The target is ribose-5-phosphate isomerase A: MNQEFAKKNAAKEAVKFVEHGMTVGLGTGSTASIAVDLLGNKLSENFQITGMPTSIETKKQAEKWGMDLIGIEDRDSIDIAIDGADEVSPSLDLIKGLGGALLREKKVGRKAKELIIIVDETKIVERLGVGPLPVEVGTENHDSIAREIEKQGCQAKLRTEESGDVFVTDNKNYIYHCHFPEGIKNPEEMDVRLLNIDGVKDTGLFVNMATKVIIGKEKSIEIWE

The starting design is an 84-residue minibinder: MTESEKRLALLSQRLAGNIEFFRVNREMFIEVAEELLDQLRNPDETPPEDILESIDYFKEEHEFLMEVRGNLMAIAELVREELQ

Predicted starting complex, target first:
């Protein structure tokens, strides 16, 4: 219950930045989902938005509201994106993508003039890499790609479903969860190193992308800018 | 479908969303209201500034639940057009 209040408080603050007529990136995950429903509930003749969803799941959620939607490739720039994160550091660098939508989340975030991240306090870390870093890779020769990833100082584990089947992203790719025993000292350098590996589609490192982080607490919020 | 039928379908879809939004969020509203009531019944246990914060929080939650008004106004306008 307390965590649910914290997520809702962060989402409530974030949606206040959305104005009539905006094109809004719609994030994926439990906290972002609350923001999507808050925006849907506000829809009226005097409050209209165009949503750019980050996942099939988020698209379906927004469709239930009858929200006007566009695909990622329909616009090169959007006004604002509201999304969650798995980890947030004091430098406003993030780990995202444990929900499996990192490629689309990163594409939408890059298009946004403002990327507002909404989290509860459990997501705040001193150094990124307390949990795993998701890395999205192509399916062909993925074992070989994982070995190249491991040369960067981590242990890469292929993400599976509860059934044991390999998890497949909305983009028909695989995800490796990369565990860094001492965390990620330099996220920007690590992102560059991982992206230079042939077969890596993108990483869960969101460096220099967030314009605000809204941290929800049970009865309040805190904004990092 | 006619344009009026398309508008009614969209507004009905949004009203269904508004109802589900209320259903999901009503428990949190009740919890906030009950906490305020408990504070008022035990005033020696809660500083006055914390009670005032709880009142403000309750008001904000109420406002979010009532945001359905715009959709209802649009539905009413469409219905009035059908009565001409």
């Amino acid at each position: 219950m307390n965590q649910e209040f914290a997520k809702k408080n962060a989402a409530k603050e974030a949606v206040k930045f959305v104005e009539h007529g905006m094109t809004v990136g719609l994030g994926t995950g439990s906290t972002a989902s609350i923001a999507v429903d808050l925006l849907g509930n506000k829809l009226s003749e005097n409050f209209q938005i165009t949503g750019m969803p980050t996942s099939i799941e988020t698209k379906k959620q927004a469709e239930k509201w009858g929200m006007d939607l566009i695909g990622i490739e329909d616009r090169d720039s959007i006004d604002i994106a509201i999304d969650g994160a798995d980890e947030v550091s004091p430098s406003l660098d993030l780990i995202k993508g444990l929900g499996g939508a990192l490629l689309r989340e990163k594409k939408v975030g890059r298009k946004a003039k403002e990327l507002i991240i909404i989290v509860d306090e459990t997501k705040i870390v001193e150094r990124l890499g307390v949990g795993p870093l998701p890395v999205e890779v192509g399916t062909e020769n993925h074992d070989s790609i994982a070995r190249e990833i491991e040369k960067q100082g981590c242990q890469a584990k292929l993400r599976t479903e509860e059934s044991g089947d390999v998890f497949v992203t909305d983009n028909k790719n695989y995800i490796y969860h990369c565990h860094f025993p001492e965390g990620i000292k330099n996220p920007e350098e690590m992102d560059v190193r991982l992206l230079n590996i042939d077969g890596v589609k993108d990483t869960g490192l969101f460096v220099n992308m967030a314009t605000k982080v809204i941290i929800g607490k049970e009865k309040s919020i805190e904004i990092w800018e | 479908m006619t344009e009026s039928e398309k508008r009614l379908a969209l507004l009905s879809q949004r009203l269904a969303g508004n109802i589900e939004f209320f259903r999901v969020n009503r428990e949190m509203f009740i919890e906030v209201a009950e906490e305020l009531l408990d504070q008022l019944r035990n005033p020696d246990e809660t500083p006055p500034e914390d009670i005032l914060e709880s009142i403000d929080y309750f008001k904000e939650e109420h406002e979010f639940l009532m945001e359905v008004r715009g959709n209802l106004m649009a539905i009413a306008e469409l219905v009035r057009e059908e009565l001409q």

The site is mostly helical. The binder's first helix runs from the target's Trp65 and Gly66, past Leu38 and Asn41, to Lys8 and Phe5. Its second helix lies alongside, presenting glutamates to the target's Lys8, Lys12, Lys16 and Lys42. All structures and effects on binding described here are computed, not measured in a laboratory.

## Candidate 1: F21E

After F21E, the binder is predicted to show a large loss in affinity relative to the parent sequence, meaning the best design so far. Binder Phe21, in the first helix, rests against the target's Asp37, Leu38, Asn41 and Trp65. With glutamate there, no reliable bound arrangement emerges. The likely cost is trading an aromatic ring for a charge beside hydrophobic side chains and an aspartate. Phe21 stays.

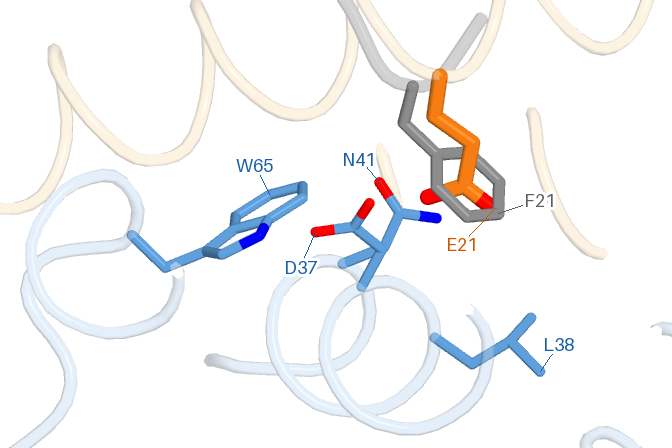
F21E laid onto the earlier pose, with the old side chain gray, the new one orange, and target Asp37, Leu38, Asn41 and Trp65 blue. Dashes in these pictures mark polar contacts in a single prediction; the text goes by what most predictions agree on, which may be fewer bonds.

## Candidate 2: F64Y

For F64Y, the prediction is an improvement on the parent sequence. Binder Phe64, in the second helix, lies against target Lys12 and Leu38, and its backbone hydrogen-bonds to Asn41. Tyrosine keeps all of this and also reaches target Lys42. The hydroxyl plausibly suits the polar, lysine-lined edge of this patch while the ring still covers the leucine. This candidate becomes the parent sequence.

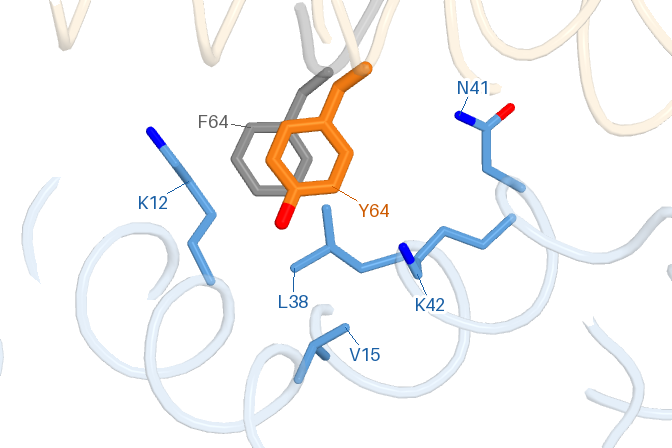
F64Y among target Lys12, Val15, Leu38, Asn41 and Lys42.

## Candidate 3: G17A+N18Q+Y64F

Predicted affinity after G17A+N18Q+Y64F stands far below that of the parent sequence. In the parent, binder Gly17 grazes target Trp65, and binder Asn18 hydrogen-bonds to target Asn41. Both first-helix residues now grow, Tyr64 loses its hydroxyl, and the binder can no longer be placed with confidence. The reversion presumably gives back the earlier gain, but this candidate alone cannot apportion the loss. None of the mutations is kept.

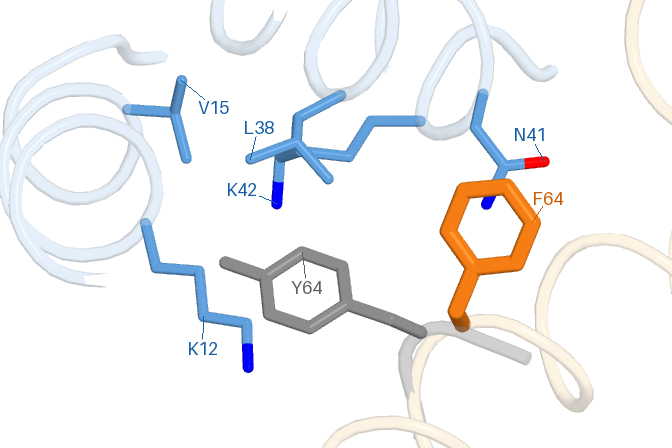
Y64F beside target Lys12, Val15, Leu38, Asn41 and Lys42.

## Candidate 4: E35H+E61D+Y64L

With E35H+E61D+Y64L, the binder is expected to bind the target far less avidly. In the parent, binder Glu35 forms a salt bridge with target Lys219, and binder Glu61 pairs with target Lys8 and Lys12. Histidine gives up the negative charge, aspartate shortens the reach, and leucine removes the ring at position 64. Any of these could explain why no dependable complex appears, and the parent sequence stands.

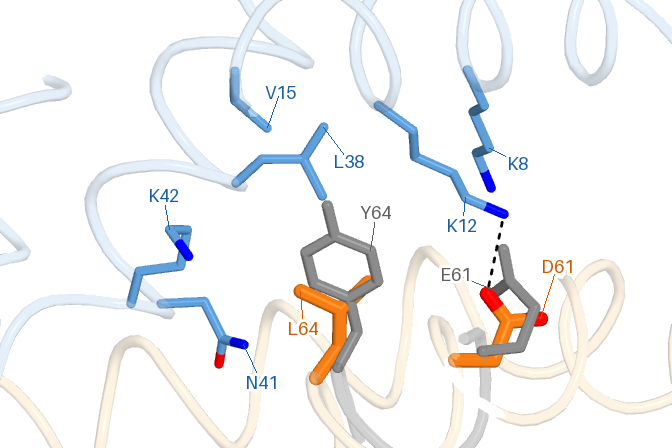
Y64L and E61D with target Lys8, Lys12, Leu38, Asn41 and Lys42.

## Candidate 5: N18Q

From what the model says, N18Q alone likely diminishes binding greatly. The hydrogen bond from binder Asn18 to target Asn41 gives way to an altogether uncertain pose. Glutamine offers the same amide one methylene farther out, so the position seems to demand the right length as well as the right chemistry. This mutation could by itself account for candidate 3, which leaves G17A unjudged. Asn18 is retained.

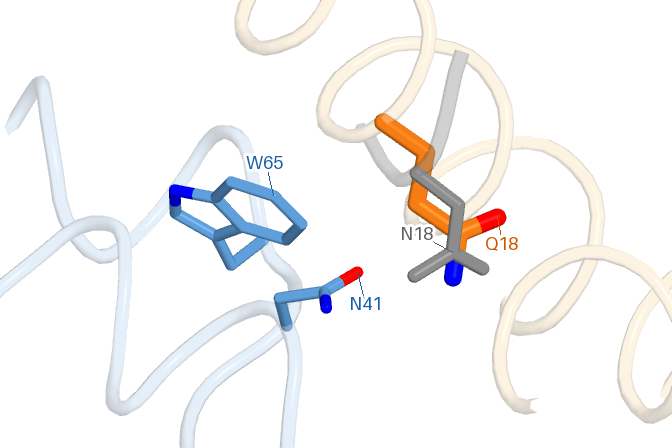
N18Q next to target Asn41 and Trp65.

## Candidate 6: Q13L+F21Y+E60L

Q13L+F21Y+E60L probably leaves the binder holding the target far less tightly, as modelled. In the parent, binder Gln13 hydrogen-bonds to the backbone of target Glu63 and leans on Lys64 and Trp65, while binder Glu60 pairs with target Lys12 and Lys16. Leucine can make neither kind of polar interaction, and tyrosine at 21 brings a hydroxyl into what may be a snug site. The candidate has no trustworthy pose to separate these possibilities, and it is dropped.

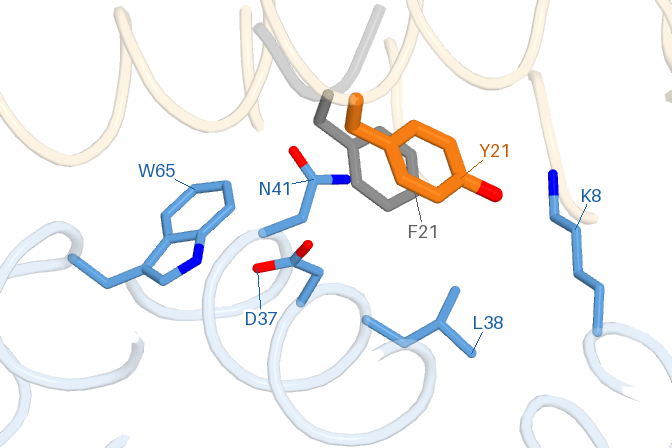
F21Y laid onto the earlier pose, with target Lys8, Asp37, Leu38, Asn41 and Trp65.

## Candidate 7: M28F

After M28F, the binder shows rough parity in predicted affinity with the parent sequence. Binder Met28, in the first helix, sits against target Phe5 and Lys8, and phenylalanine touches the same residues. Either hydrophobic side chain apparently covers this surface adequately, with no evident reward for pairing aromatic rings. The parent keeps Met28.

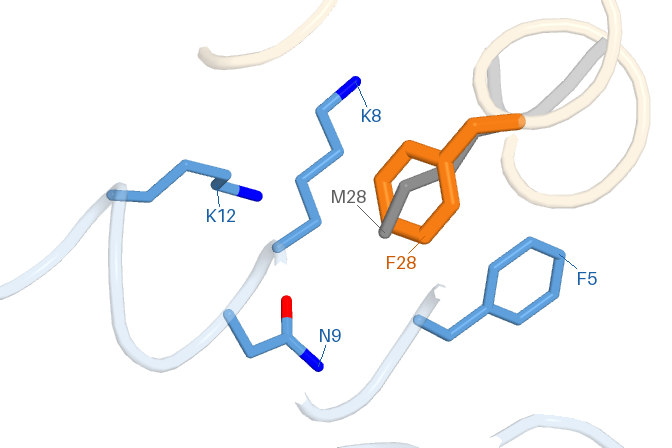
M28F with target Phe5, Lys8, Asn9 and Lys12.

## Candidate 8: E61Q

For E61Q, the computed result is a large regression from the parent sequence. Binder Glu61, in the second helix, loses its salt bridges to target Lys8 and Lys12, and glutamine manages only a hydrogen bond to Lys8. Elsewhere, binder Gln13 stops packing against target Lys64 and Trp65, and new contacts from binder Ser54 and Tyr57 to target Lys219 do not compensate. Glutamine is nearly the same shape as glutamate, so charge is probably what matters between these lysines. Glu61 stays.

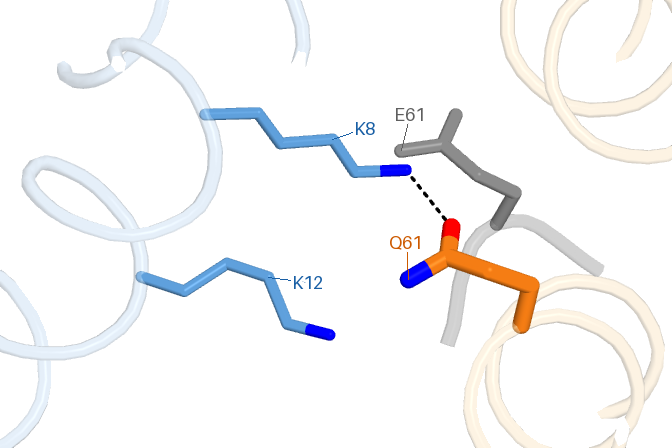
E61Q with target Lys8 and Lys12, the old binder laid onto the new pose.

## Candidate 9: L10F+R14Q+E31G

Modelled affinity after L10F+R14Q+E31G stands below that of the parent sequence. All three mutations lie in the first helix. Binder Phe10 meets target Gly66 as leucine does. The parent's Arg14 lies along target Leu43 and hydrogen-bonds to the backbone of Trp65 and Gly66, whereas the shorter glutamine only brushes Trp65. Glycine at 31 gives up contact with target Phe5 and may loosen the helix. The lost arginine is a reasonable suspect, though it is not isolated here. The parent sequence is unchanged.

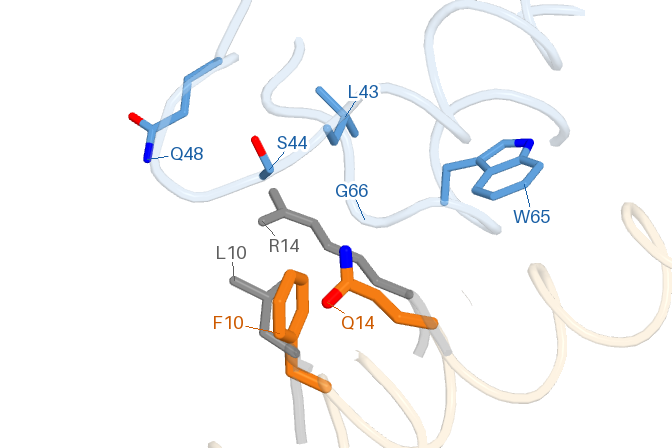
R14Q and L10F near target Leu43, Ser44, Gln48, Trp65 and Gly66.

## Candidate 10: N25E+S54T+H62Q

With N25E+S54T+H62Q, the binder is predicted to bind the target far more avidly. Binder Asn25, in the first helix, hydrogen-bonds to target Lys8; glutamate instead lies against that lysine and forms a salt bridge. In the second helix, Thr54 touches target Lys219 where serine has no steady partner, and position 62 makes no lasting contact either way. Binder Glu53 and Tyr57 also settle against target Lys219, and Tyr57 against target Phe5, while binder Glu60 lets go of target Lys12 and Lys16.

The new charge pair and the closer fit around Lys219 are both plausible sources of the gain, but no single mutation can take the credit. All three pass into the new parent sequence.

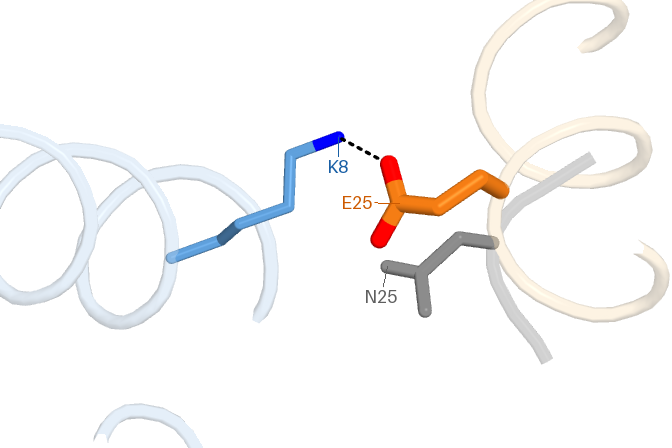
N25E beside target Lys8.

## Candidate 11: R14F

According to the model, R14F likely weakens binding severely. Binder Arg14 hydrogen-bonds to the target backbone at Trp65 and Gly66, and with phenylalanine no convincing pose remains. A ring might still cover target Leu43, but it cannot donate hydrogen bonds to carbonyls where a helix ends. Together with candidate 9, this suggests a need for both the reach and the polar head of arginine, which is kept.

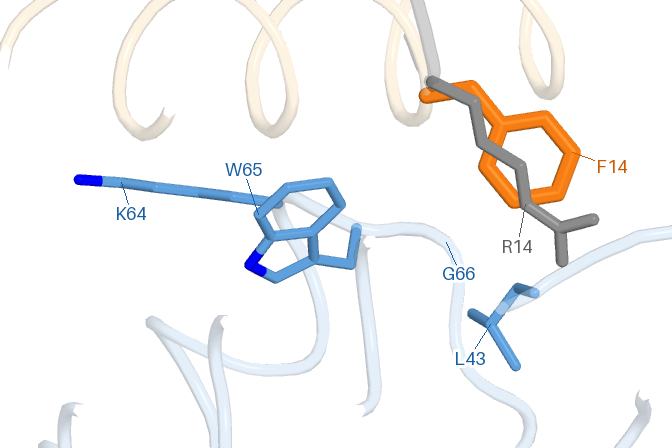
R14F with target Leu43, Lys64, Trp65 and Gly66.

## Candidate 12: Y57L

Y57L probably leaves the binder attached far less tightly, going by the prediction. Binder Tyr57, in the second helix, spans target Phe5, Asn9 and Lys219 and hydrogen-bonds to Asn9. Leucine retains only Phe5. Farther off, binder Arg14 loses its bond to target Gly66, and binder Gln13 moves from target Lys64 and Trp65 toward Gly66. The tyrosine may therefore help set the alignment of the whole binder, and it remains in the parent.

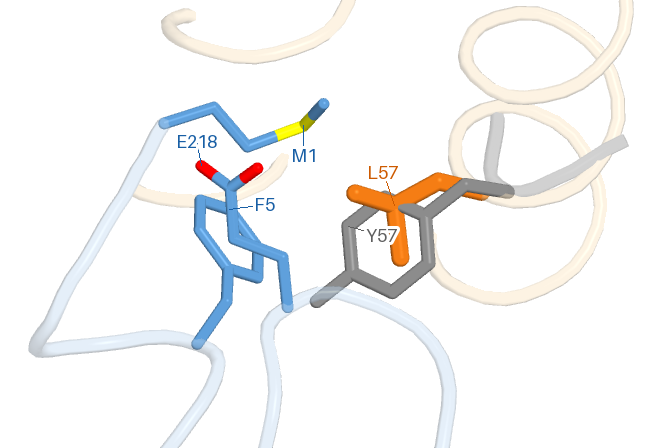
Y57L with target Met1, Phe5 and Glu218, the old binder laid onto the new pose.

## Candidate 13: Y57K

After Y57K, the binder is expected to show a steep loss in affinity against the parent sequence. The tyrosine's contacts with target Phe5, Asn9 and Lys219 have no clear replacement, since the complex is now poorly defined. Lysine, like leucine, lacks a broad flat face, and it would also bring positive charge near target Lys8 and Lys219. The mutation is discarded.

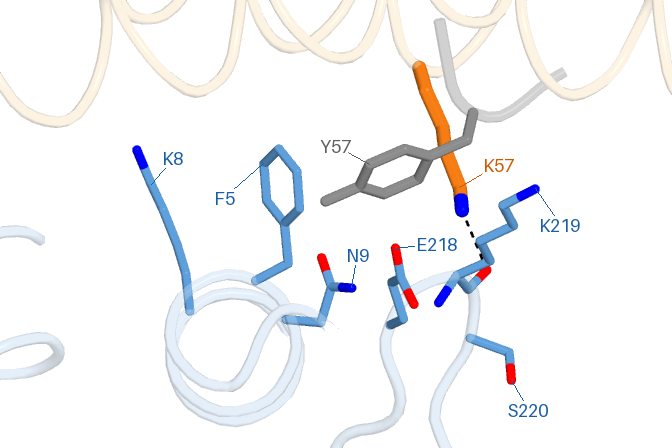
Y57K among target Phe5, Lys8, Asn9, Glu218 and Lys219.

## Candidate 14: N18G+M28R+E35R

For N18G+M28R+E35R, the prediction is a major step back from the parent sequence. Glycine removes the amide that bonds to target Asn41. Arginine at 28 replaces a methionine nestled against target Glu4, Phe5 and Lys8, and arginine at 35 reverses the charge facing target Lys219. Repulsion from the lysines is plausible, but with no settled pose the causes cannot be disentangled. Nothing is carried forward.

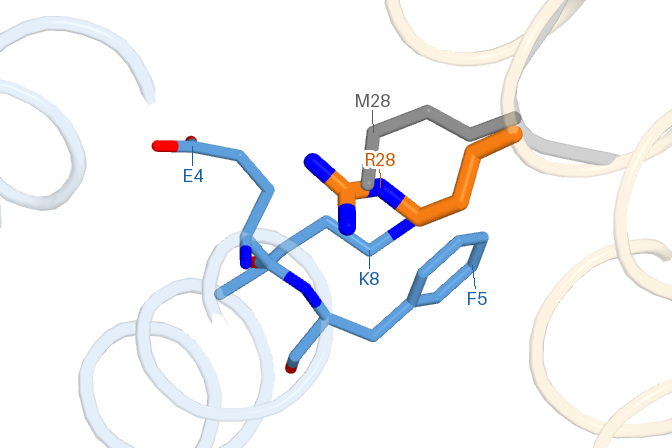
M28R laid onto the earlier pose, with target Glu4, Phe5 and Lys8.

## Candidate 15: G17E+E35K+Y57S

Computed affinity after G17E+E35K+Y57S falls far below that of the parent sequence. Glutamate at binder position 17 adds bulk and charge beside target Trp65, and serine removes the ring at 57. Binder Glu35 sits near the like charge of target Glu218, so lysine might ease that repulsion, but it forfeits the salt bridge to Lys219. The binder's placement is uncertain. Earlier results make the loss of Tyr57 a likely contributor without clearing the other mutations, and the parent sequence stands.

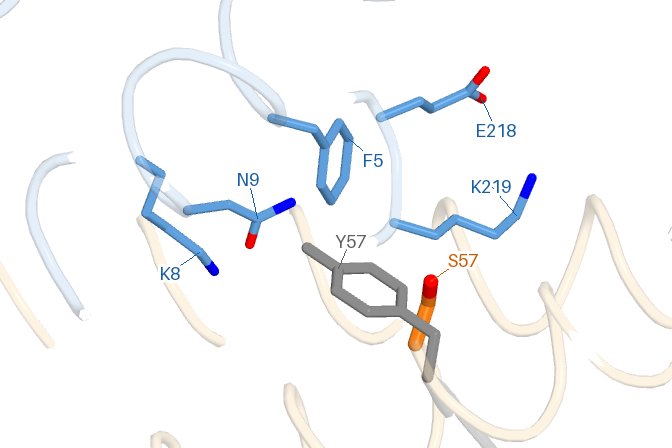
Y57S laid onto the earlier pose, with target Phe5, Lys8, Asn9, Glu218 and Lys219.

## The final design

The best design is candidate 10, which carries N25E+S54T+H62Q+F64Y and is predicted to bind far better than the start, with a confidently modelled interface: MTESEKRLALLSQRLAGNIEFFRVEREMFIEVAEELLDQLRNPDETPPEDILETIDYFKEEQEYLMEVRGNLMAIAELVREELQ

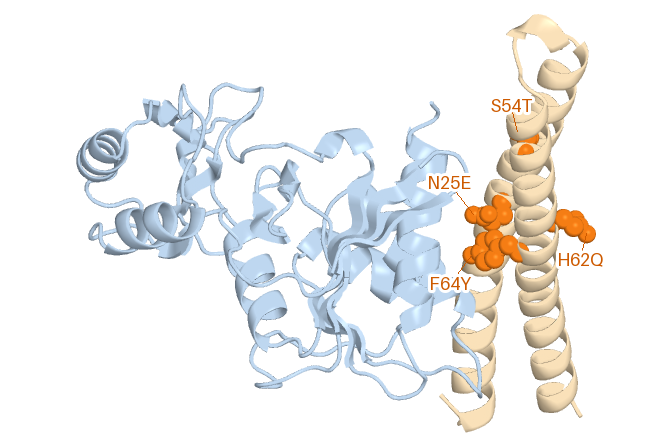
The final complex, with the target pale blue, the binder pale orange, and side chains that differ from the start as orange spheres.

## What this target wants

On the binder's first helix, the predictions favor arginine at 14 for the target backbone at Trp65 and Gly66, the short amide of asparagine at 18 for target Asn41, and phenylalanine at 21 against target Leu38 and Trp65. Position 28 accepts methionine or phenylalanine over target Phe5. On the second helix, they favor tyrosine at 57, across target Phe5, Asn9 and Lys219, and at 64, against target Lys12 and Leu38.

The target's lysines appear to call for acidic partners. The clearest case is binder Glu61, between target Lys8 and Lys12. Binder Glu25 and Glu35 fit the same picture, although their effects, like those of Thr54 and Gln62, are never isolated.

The predictions argue against neutralizing binder position 61, lengthening 18, putting an acid at 21, or giving up Arg14 or Tyr57. More tentatively, they disfavor positive side chains facing the target's lysines.